# Replacements in a minibinder against a Halomonas PAS domain S-box protein

The target was a PAS domain S-box protein from Halomonas, possibly just one domain of it.

Target sequence: MARLQAGDARFRAMLEGLPNIAVQGYDRQRRVIFWNEESAKLYGYSEEQAKGRQLEELIIPEAMRSQLVSRHQAWVVEGKPIPAGELVLRHRSGVGVPVYSYHVMLGEASGNPVMFCVDVPLDRKPA

Starting binder: QKKLDFLSKNKKKLKKAAKPLKKRYKEVKKEFKKSGYDDEEFKESYEFYSKLFLKVIKQILKALK

Computed backbone of the complex, before any changes:
Amino acid sequence: MARLQAGDARFRAMLEGLPNIAVQGYDRQRRVIFWNEESAKLYGYSEEQAKGRQLEELIIPEAMRSQLVSRHQAWVVEGKPIPAGELVLRHRSGVGVPVYSYHVMLGEASGNPVMFCVDVPLDRKPA
Amino acid sequence: QKKLDFLSKNKKKLKKAAKPLKKRYKEVKKEFKKSGYDDEEFKESYEFYSKLFLKVIKQILKALK
Repeated sequence: MARLQAGDARFRAMLEGLPNIAVQGYDRQRRVIFWNEESAKLYGYSEEQAKGRQLEELIIPEAMRSQLVSRHQAWVVEGKPIPAGELVLRHRSGVGVPVYSYHVMLGEASGNPVMFCVDVPLDRKPA
Repeated sequence: QKKLDFLSKNKKKLKKAAKPLKKRYKEVKKEFKKSGYDDEEFKESYEFYSKLFLKVIKQILKALK
């Protein structure tokens, strides 16, 4: 039985119900496989709208897409983590979304790694 | 002054984010203790989610320093 599905309803709900913390999970092709309620509020896509879509086409500004894809691929292939940091991502409306983003890779040994992104909304930086 | 307000407000938001994560981490540990390791499937689920929460909490706490 798959570990992520077994015994998971209670624990998975803890991630889905986190207040003020947006959490997403992406498969090795960067397709959304987990999208909590705070992510839906923050980025303007419901779970249904986001699921299966690629990260770089959903909330990544166009100018950052190539680098994001390259960094994710380097993490999957070479184990080079994407560092946590301040980013301005993109709402469904096109408006910038300032966040501090953390990245965790799980399931690497299985050949089906999942990158979890944890975003904390920030106020905009001064000019 | 705007930079000082920005840093102070964002530090507060990061600290606020850490509190529910610490709470959830304690809840996962409590549930694991209640199980007593009798269910291998539950143990594997606990280890996966506790590692996830621990990694996330550590990253947030590092950012608050």

Every structure and every shift in binding described here was computed, and none was checked by experiment.

## Trial 1

We began with three binder replacements: P to I at position 20, V to L at position 28, and S to D at position 45. The calculation strongly favored this design, and it became the current lead.

On the binder's first helix, I20 kept proline's contact with the target's P19 and added I21, while the longer L28 reached the target's F11 as well as M14. On the second helix, D45 settled against F11, though near the like charge of the target's D8. Fuller hydrophobic packing and the removal of a helix-straining proline may both have helped, but we could not divide the credit.

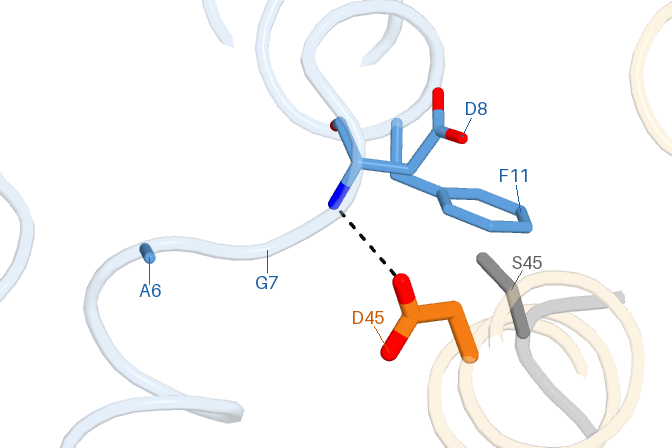
S to D at binder position 45 near the target's A6, G7, D8 and F11, with the old side chain gray, the new one orange and target residues blue. These views use one predicted model apiece and draw its polar contacts as dashes; the text counts only contacts that most of the models share.

## Trial 2

Next came N to V at position 10, which ranked lower. Both side chains lay against the target's L122, but only asparagine hydrogen-bonded to the backbone of D123. Valine has no polar group to offer, which probably explained the drop.

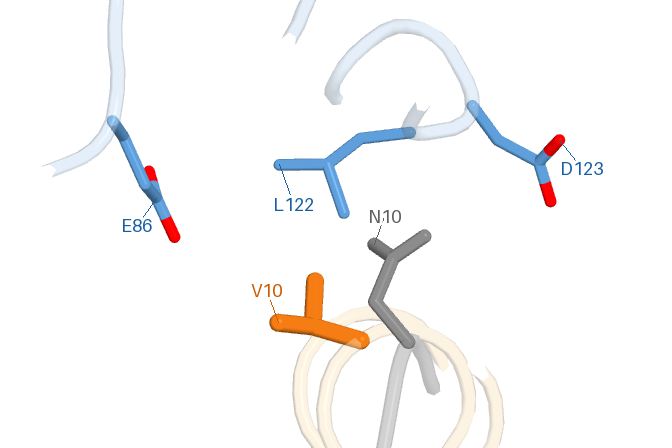
N to V at binder position 10, with the target's E86, L122 and D123.

## Trial 3

With F to Y at position 48, the modelled interface improved, and we carried the tyrosine forward. This second-helix ring stayed on the target's L106 and F116 and traded L4 for R3. A hydroxyl may suit a spot where hydrophobic surface meets a charged neighbor, although no new hydrogen bond appeared.

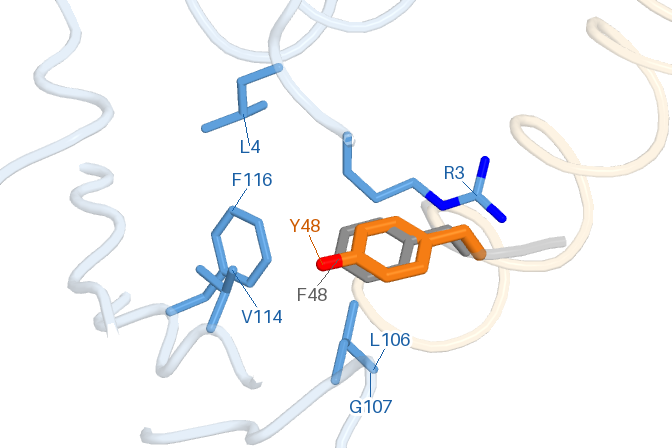
F to Y at binder position 48, with the target's R3, L4, L106 and F116.

## Trial 4

L to R at position 14 made the binder far less likely to bind, by the model. Leucine had rested on Y100 and V120 in the target's strands; with arginine, the binder could not be placed reliably. Presumably that greasy patch could not accommodate a long, charged side chain.

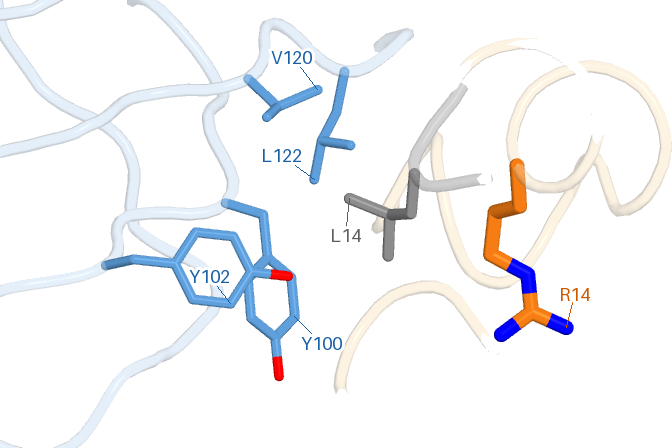
L to R at binder position 14, overlaid on the earlier pose, with the target's Y100, Y102, V120 and L122.

## Trial 5

We then saw F to M at position 6, K to R at position 13, and I to V at position 20. The design ranked far lower.

The binder shifted on the target. M6 touched the target's L122 and R124, whereas phenylalanine had spanned D123 through P126. Position 13 exchanged its salt bridge to the target's D123 for contact with N20, and V20 lost the target's I21. The binder's N10 also left D123. Loosening this loop plausibly mattered, but no single replacement could be blamed.

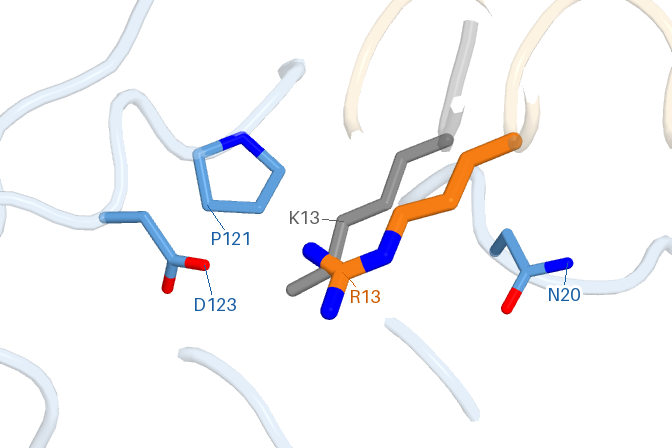
K to R at binder position 13, with the old binder overlaid on the new pose and the target's N20, P121 and D123.

## Trial 6

L to F at position 28, together with Y to W at position 46, left the ranking about level, and the current lead stayed. F28 held the target's M14 but lost F11. Tyrosine 46 had only grazed F11, and tryptophan found no lasting partner. The binder's D45 gained a salt bridge to the target's R10, so gains and losses may have cancelled.

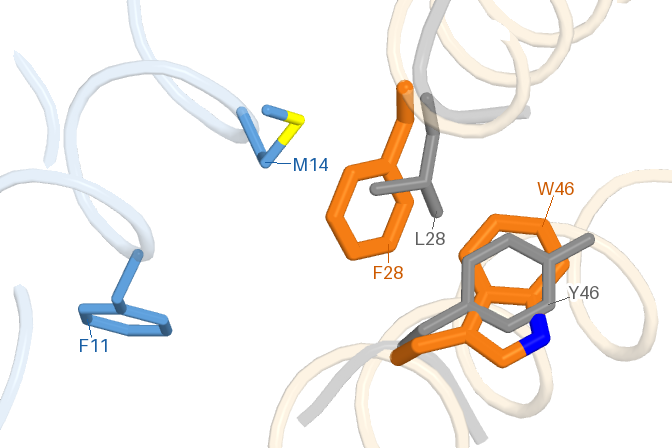
L to F at binder position 28 and Y to W at position 46, with the target's F11 and M14.

## Trial 7

The calculation favored Y to F at position 46 paired with I to M at position 60, and both entered the current lead.

F46 still only brushed the target's F11, and M60 lay on Y102 as isoleucine had. What was new was a hydrogen bond from the binder's Q59 to the backbone of the target's H103. Flexible methionine might have let the helix settle closer, but the direct contacts did not explain the gain.

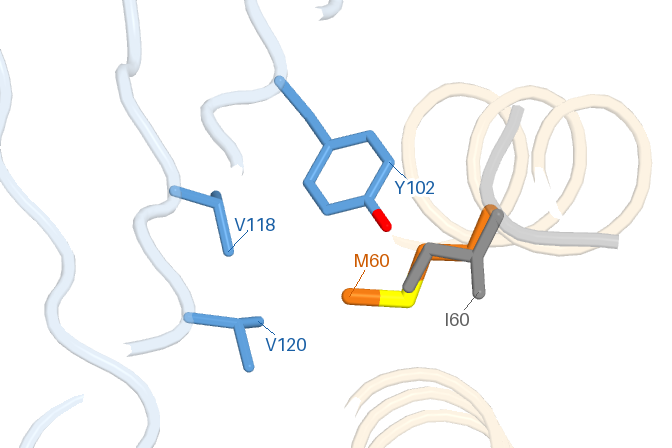
I to M at binder position 60, with the target's Y102, V118 and V120.

## Trial 8

With D to Y at position 45, the modelled interface deteriorated sharply. In the current lead, aspartate formed a salt bridge with the target's R3 and touched F11. Tyrosine instead leaned on the target's L4 and hydrogen-bonded to its backbone. The whole binder moved, and its distant F6 lost the target's K125 and P126. Trading a small acid for a bulky ring seemed to dislodge it.

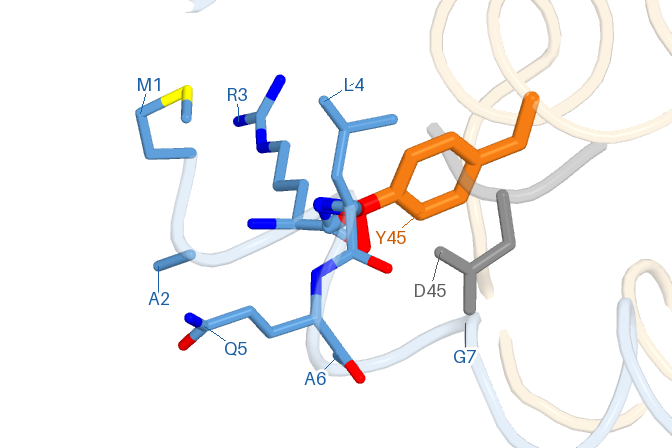
D to Y at binder position 45, with the target's M1 through G7.

## Trial 9

F to L at position 6, L to K at position 14, and L to F at position 28 were strongly disfavored together. No dependable binding arrangement emerged, so we had no new contacts to inspect. Suspicion fell on lysine, which, like arginine before it, put charge where leucine had covered the target's Y100 and V120.

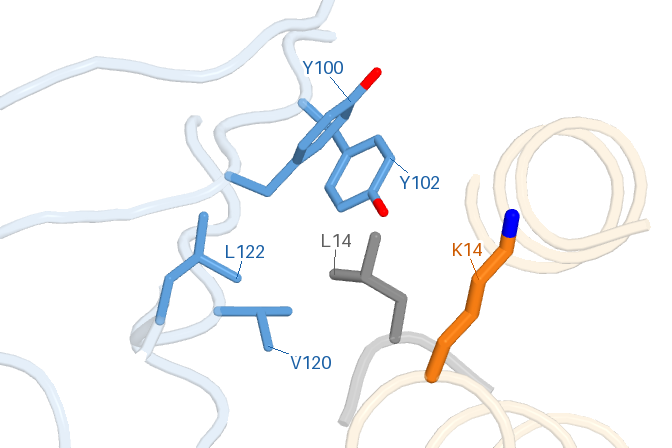
L to K at binder position 14, overlaid on the earlier pose, with the target's Y100, Y102, V120 and L122.

## Trial 10

F to L at position 6 returned, now with F to K at position 46. The design ranked about the same, and neither was kept.

L6 gave up the ring's broad contact with the target's loop and merely skimmed K125. K46 stayed marginal to the target's F11. So neither ring appeared essential. With leucine tolerated here and F28 tolerated in trial 6, K14 looked still more like the culprit in trial 9.

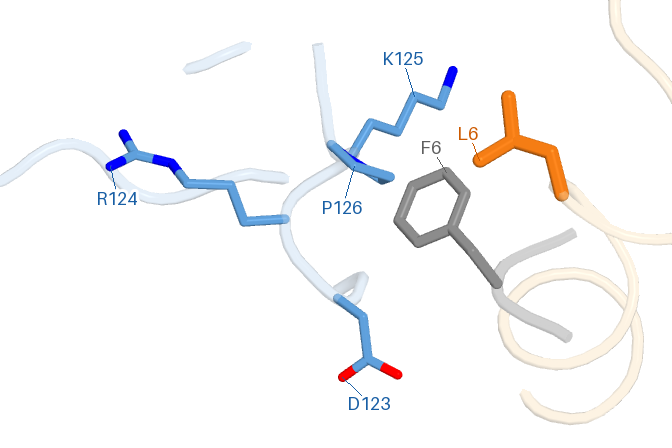
F to L at binder position 6, with the target's D123, R124, K125 and P126.

## Trial 11

Now take F to R at position 6, E to Y at position 31, and K to S at position 55. This binder was more likely to bind, by the model, and became the current lead.

R6 formed a salt bridge with the target's E86 while still touching K125. Glutamate 31 had no consistent partner in the previous lead, whereas tyrosine hydrogen-bonded to the target's D8 and lay against R10, F11 and M14. S55 remained on the target's V104. The new charge pair and the ring were both plausible contributors, but neither was tested alone.

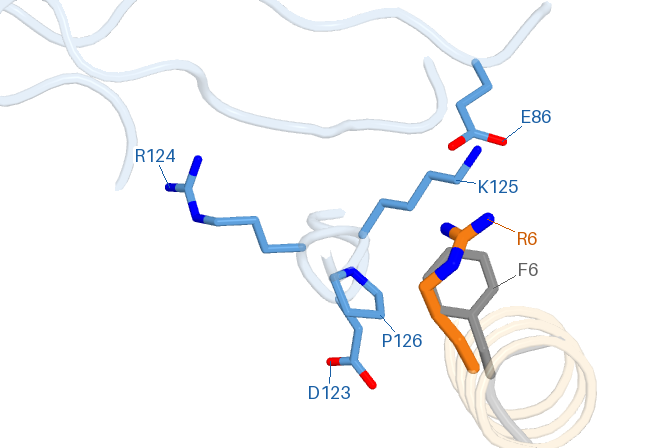
F to R at binder position 6, with the target's E86 and D123 through P126.

## Trial 12

M to V at position 60 ranked far lower. Valine left the target's Y102 for I21, the binder slid, and its N10 lost the target's L122 and D123. Isoleucine and methionine had both reached Y102, so valine was perhaps simply too short.

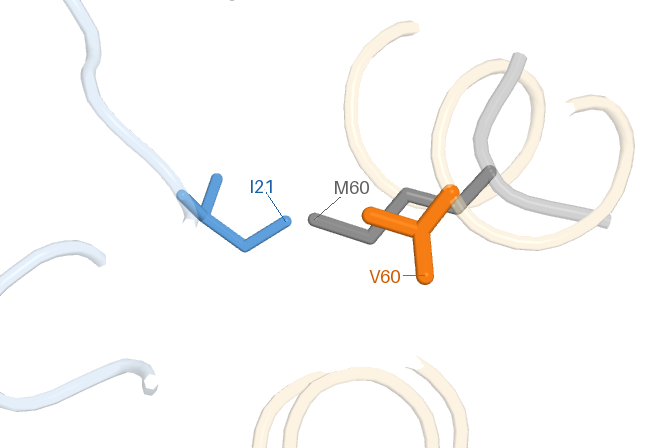
M to V at binder position 60, with the old binder overlaid on the new pose and the target's I21.

## Trial 13

K to F at position 3, L to I at position 14, and A to T at position 63 made little difference to the calculation, so the current lead stood.

Position 3 stayed off the interface. I14 kept the target's Y100 but lost V120, and T63 added a hydrogen bond to the target's Y102, while the binder's N10 lost its bond to D123. These may have balanced out. Unlike the charged replacements, isoleucine preserved the hydrophobic character of position 14.

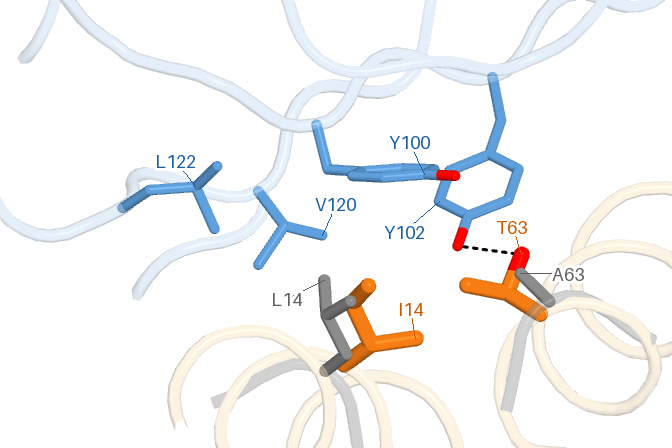
L to I at binder position 14 and A to T at position 63, with the target's Y100, Y102, V120 and L122.

## Trial 14

The modelled interface deteriorated greatly with R to Y at position 6, R to L at position 24, and Q to M at position 59.

Y6 covered the target's loop but reduced the E86 salt bridge to a hydrogen bond. L24 still touched the target's M14 and L18, yet could not make arginine's hydrogen bonds to the backbone of M14 and G17. M59 likewise lost the bond to the target's H103, and the binder's Y31 withdrew from D8 and F11. Together, these losses suggested that packing could not substitute for polar anchors.

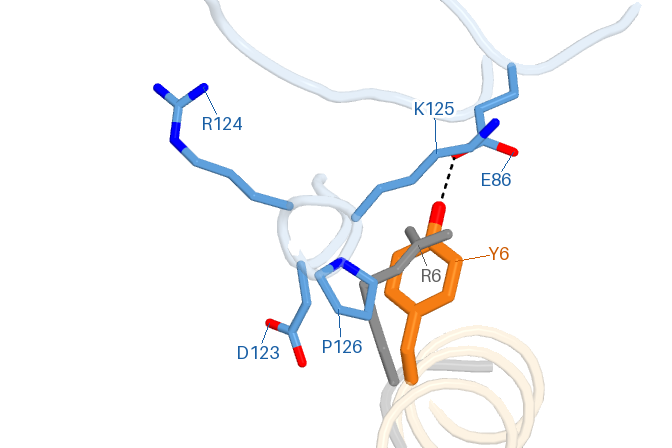
R to Y at binder position 6, with the target's E86 and D123 through P126.

## Trial 15

L to D at position 21 with E to K at position 44 was heavily disfavored. The model found no convincing placement. Leucine had nestled against the target's L18 and I21, a poor home for an acid, and glutamate had paired with the target's R3, which would repel lysine. Either could have been enough.

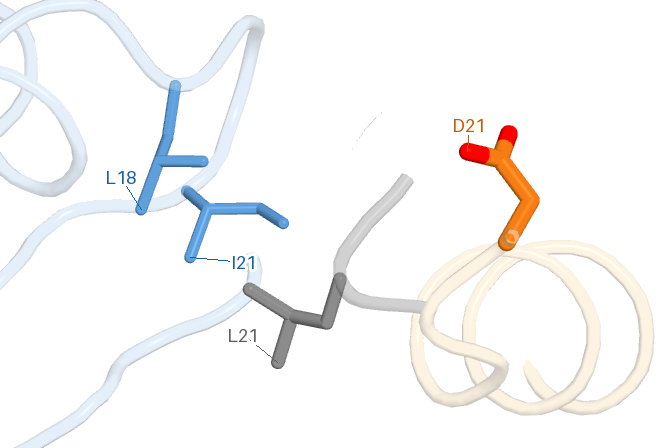
L to D at binder position 21, overlaid on the earlier pose, with the target's L18 and I21.

## Trial 16

L to K at position 7 accompanied L to I at position 14 and A to T at position 63. The ranking was essentially unchanged, and none was adopted. Position 7 had no stable target contact either way. As in trial 13, I14 lost the target's V120, T63 bonded to Y102, and the binder's N10 released the D123 backbone.

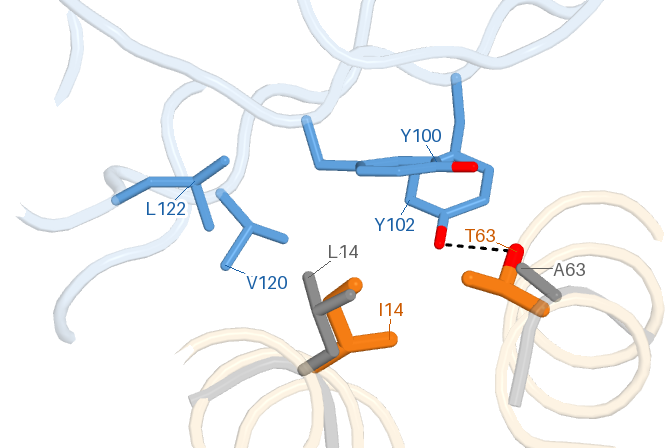
L to I at binder position 14 and A to T at position 63, with the target's Y100, Y102, V120 and L122.

## Trial 17

R to Y at position 6, L to Y at position 28, and F to S at position 46 gave a design much less likely to bind, by the model.

Y6 lost the target's E86 altogether, Y28 lost F11, and S46 still touched F11. The binder's Y31 again came away from the target's D8 and F11. Disruption around F11 may have compounded the missing salt bridge.

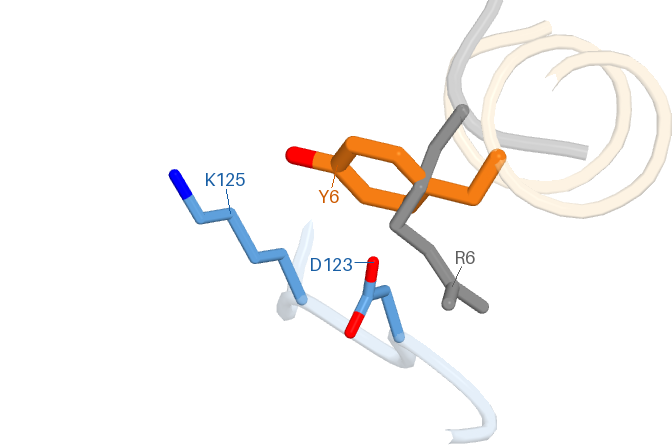
R to Y at binder position 6, with the old binder overlaid on the new pose and the target's D123 and K125.

## Trial 18

K to R at position 9 was neither favored nor disfavored, and the current lead remained. Arginine turned a glancing contact with the target's D123 into a salt bridge. The binder's K13 already paired with that acid, so another partner may have added little.

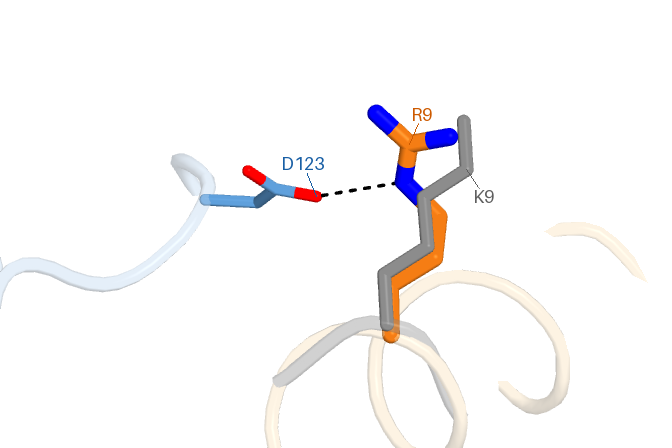
K to R at binder position 9, with the target's D123.

## Trial 19

E to Y at position 27, F to L at position 42, and Q to E at position 59 ranked lower. Position 27 stayed peripheral to the target's M14, and L42 kept F11 but lost D8. E59 remained on the target's Y102 without bonding to the H103 backbone, possibly because glutamate lacks glutamine's hydrogen-bond donor. The separate effects were unresolved.

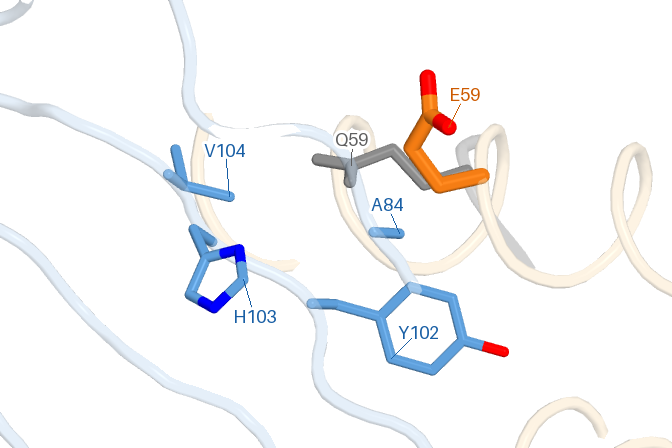
Q to E at binder position 59, with the target's A84, Y102, H103 and V104.

## What the predictions favored

The best design came from trial 11 and retained the replacements from trials 1, 3 and 7. It ranked far above the start, with a confidently modelled interface.

Final binder: QKKLDRLSKNKKKLKKAAKILKKRYKELKKYFKKSGYDDEEFKEDFEYYSKLFLSVIKQMLKALK

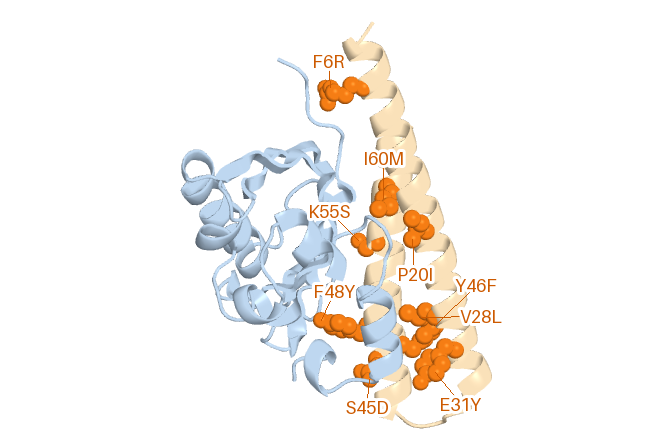
The final complex, with the target pale blue, the binder pale orange and side chains that differ from the start as orange spheres.

So what did this target want? The predictions favored hydrophobic binder residues on its greasy surface: leucine or isoleucine at 14 against Y100, I20 and L21 around the target's L18, P19 and I21, and L28 with Y31 around F11 and M14. They also favored tyrosine at 48 against L106 and F116, and a side chain at 60 long enough to reach Y102.

Around that core, the preferred designs kept polar anchors. The binder's N10, R24 and Q59 hydrogen-bonded to the target's backbone, R6 and K13 paired with the target's E86 and D123, and E44 and D45 faced the target's R3. The evidence was firmest at 10, 14, 45, 48 and 60, where replacements were tested alone. Positions 3, 7, 9 and 46 appeared more forgiving.

The calculations argued against positive charge at binder position 14, tyrosine at 45, valine at 60 and giving up backbone hydrogen bonds, and, less certainly, against an acid at 21 or a base at 44.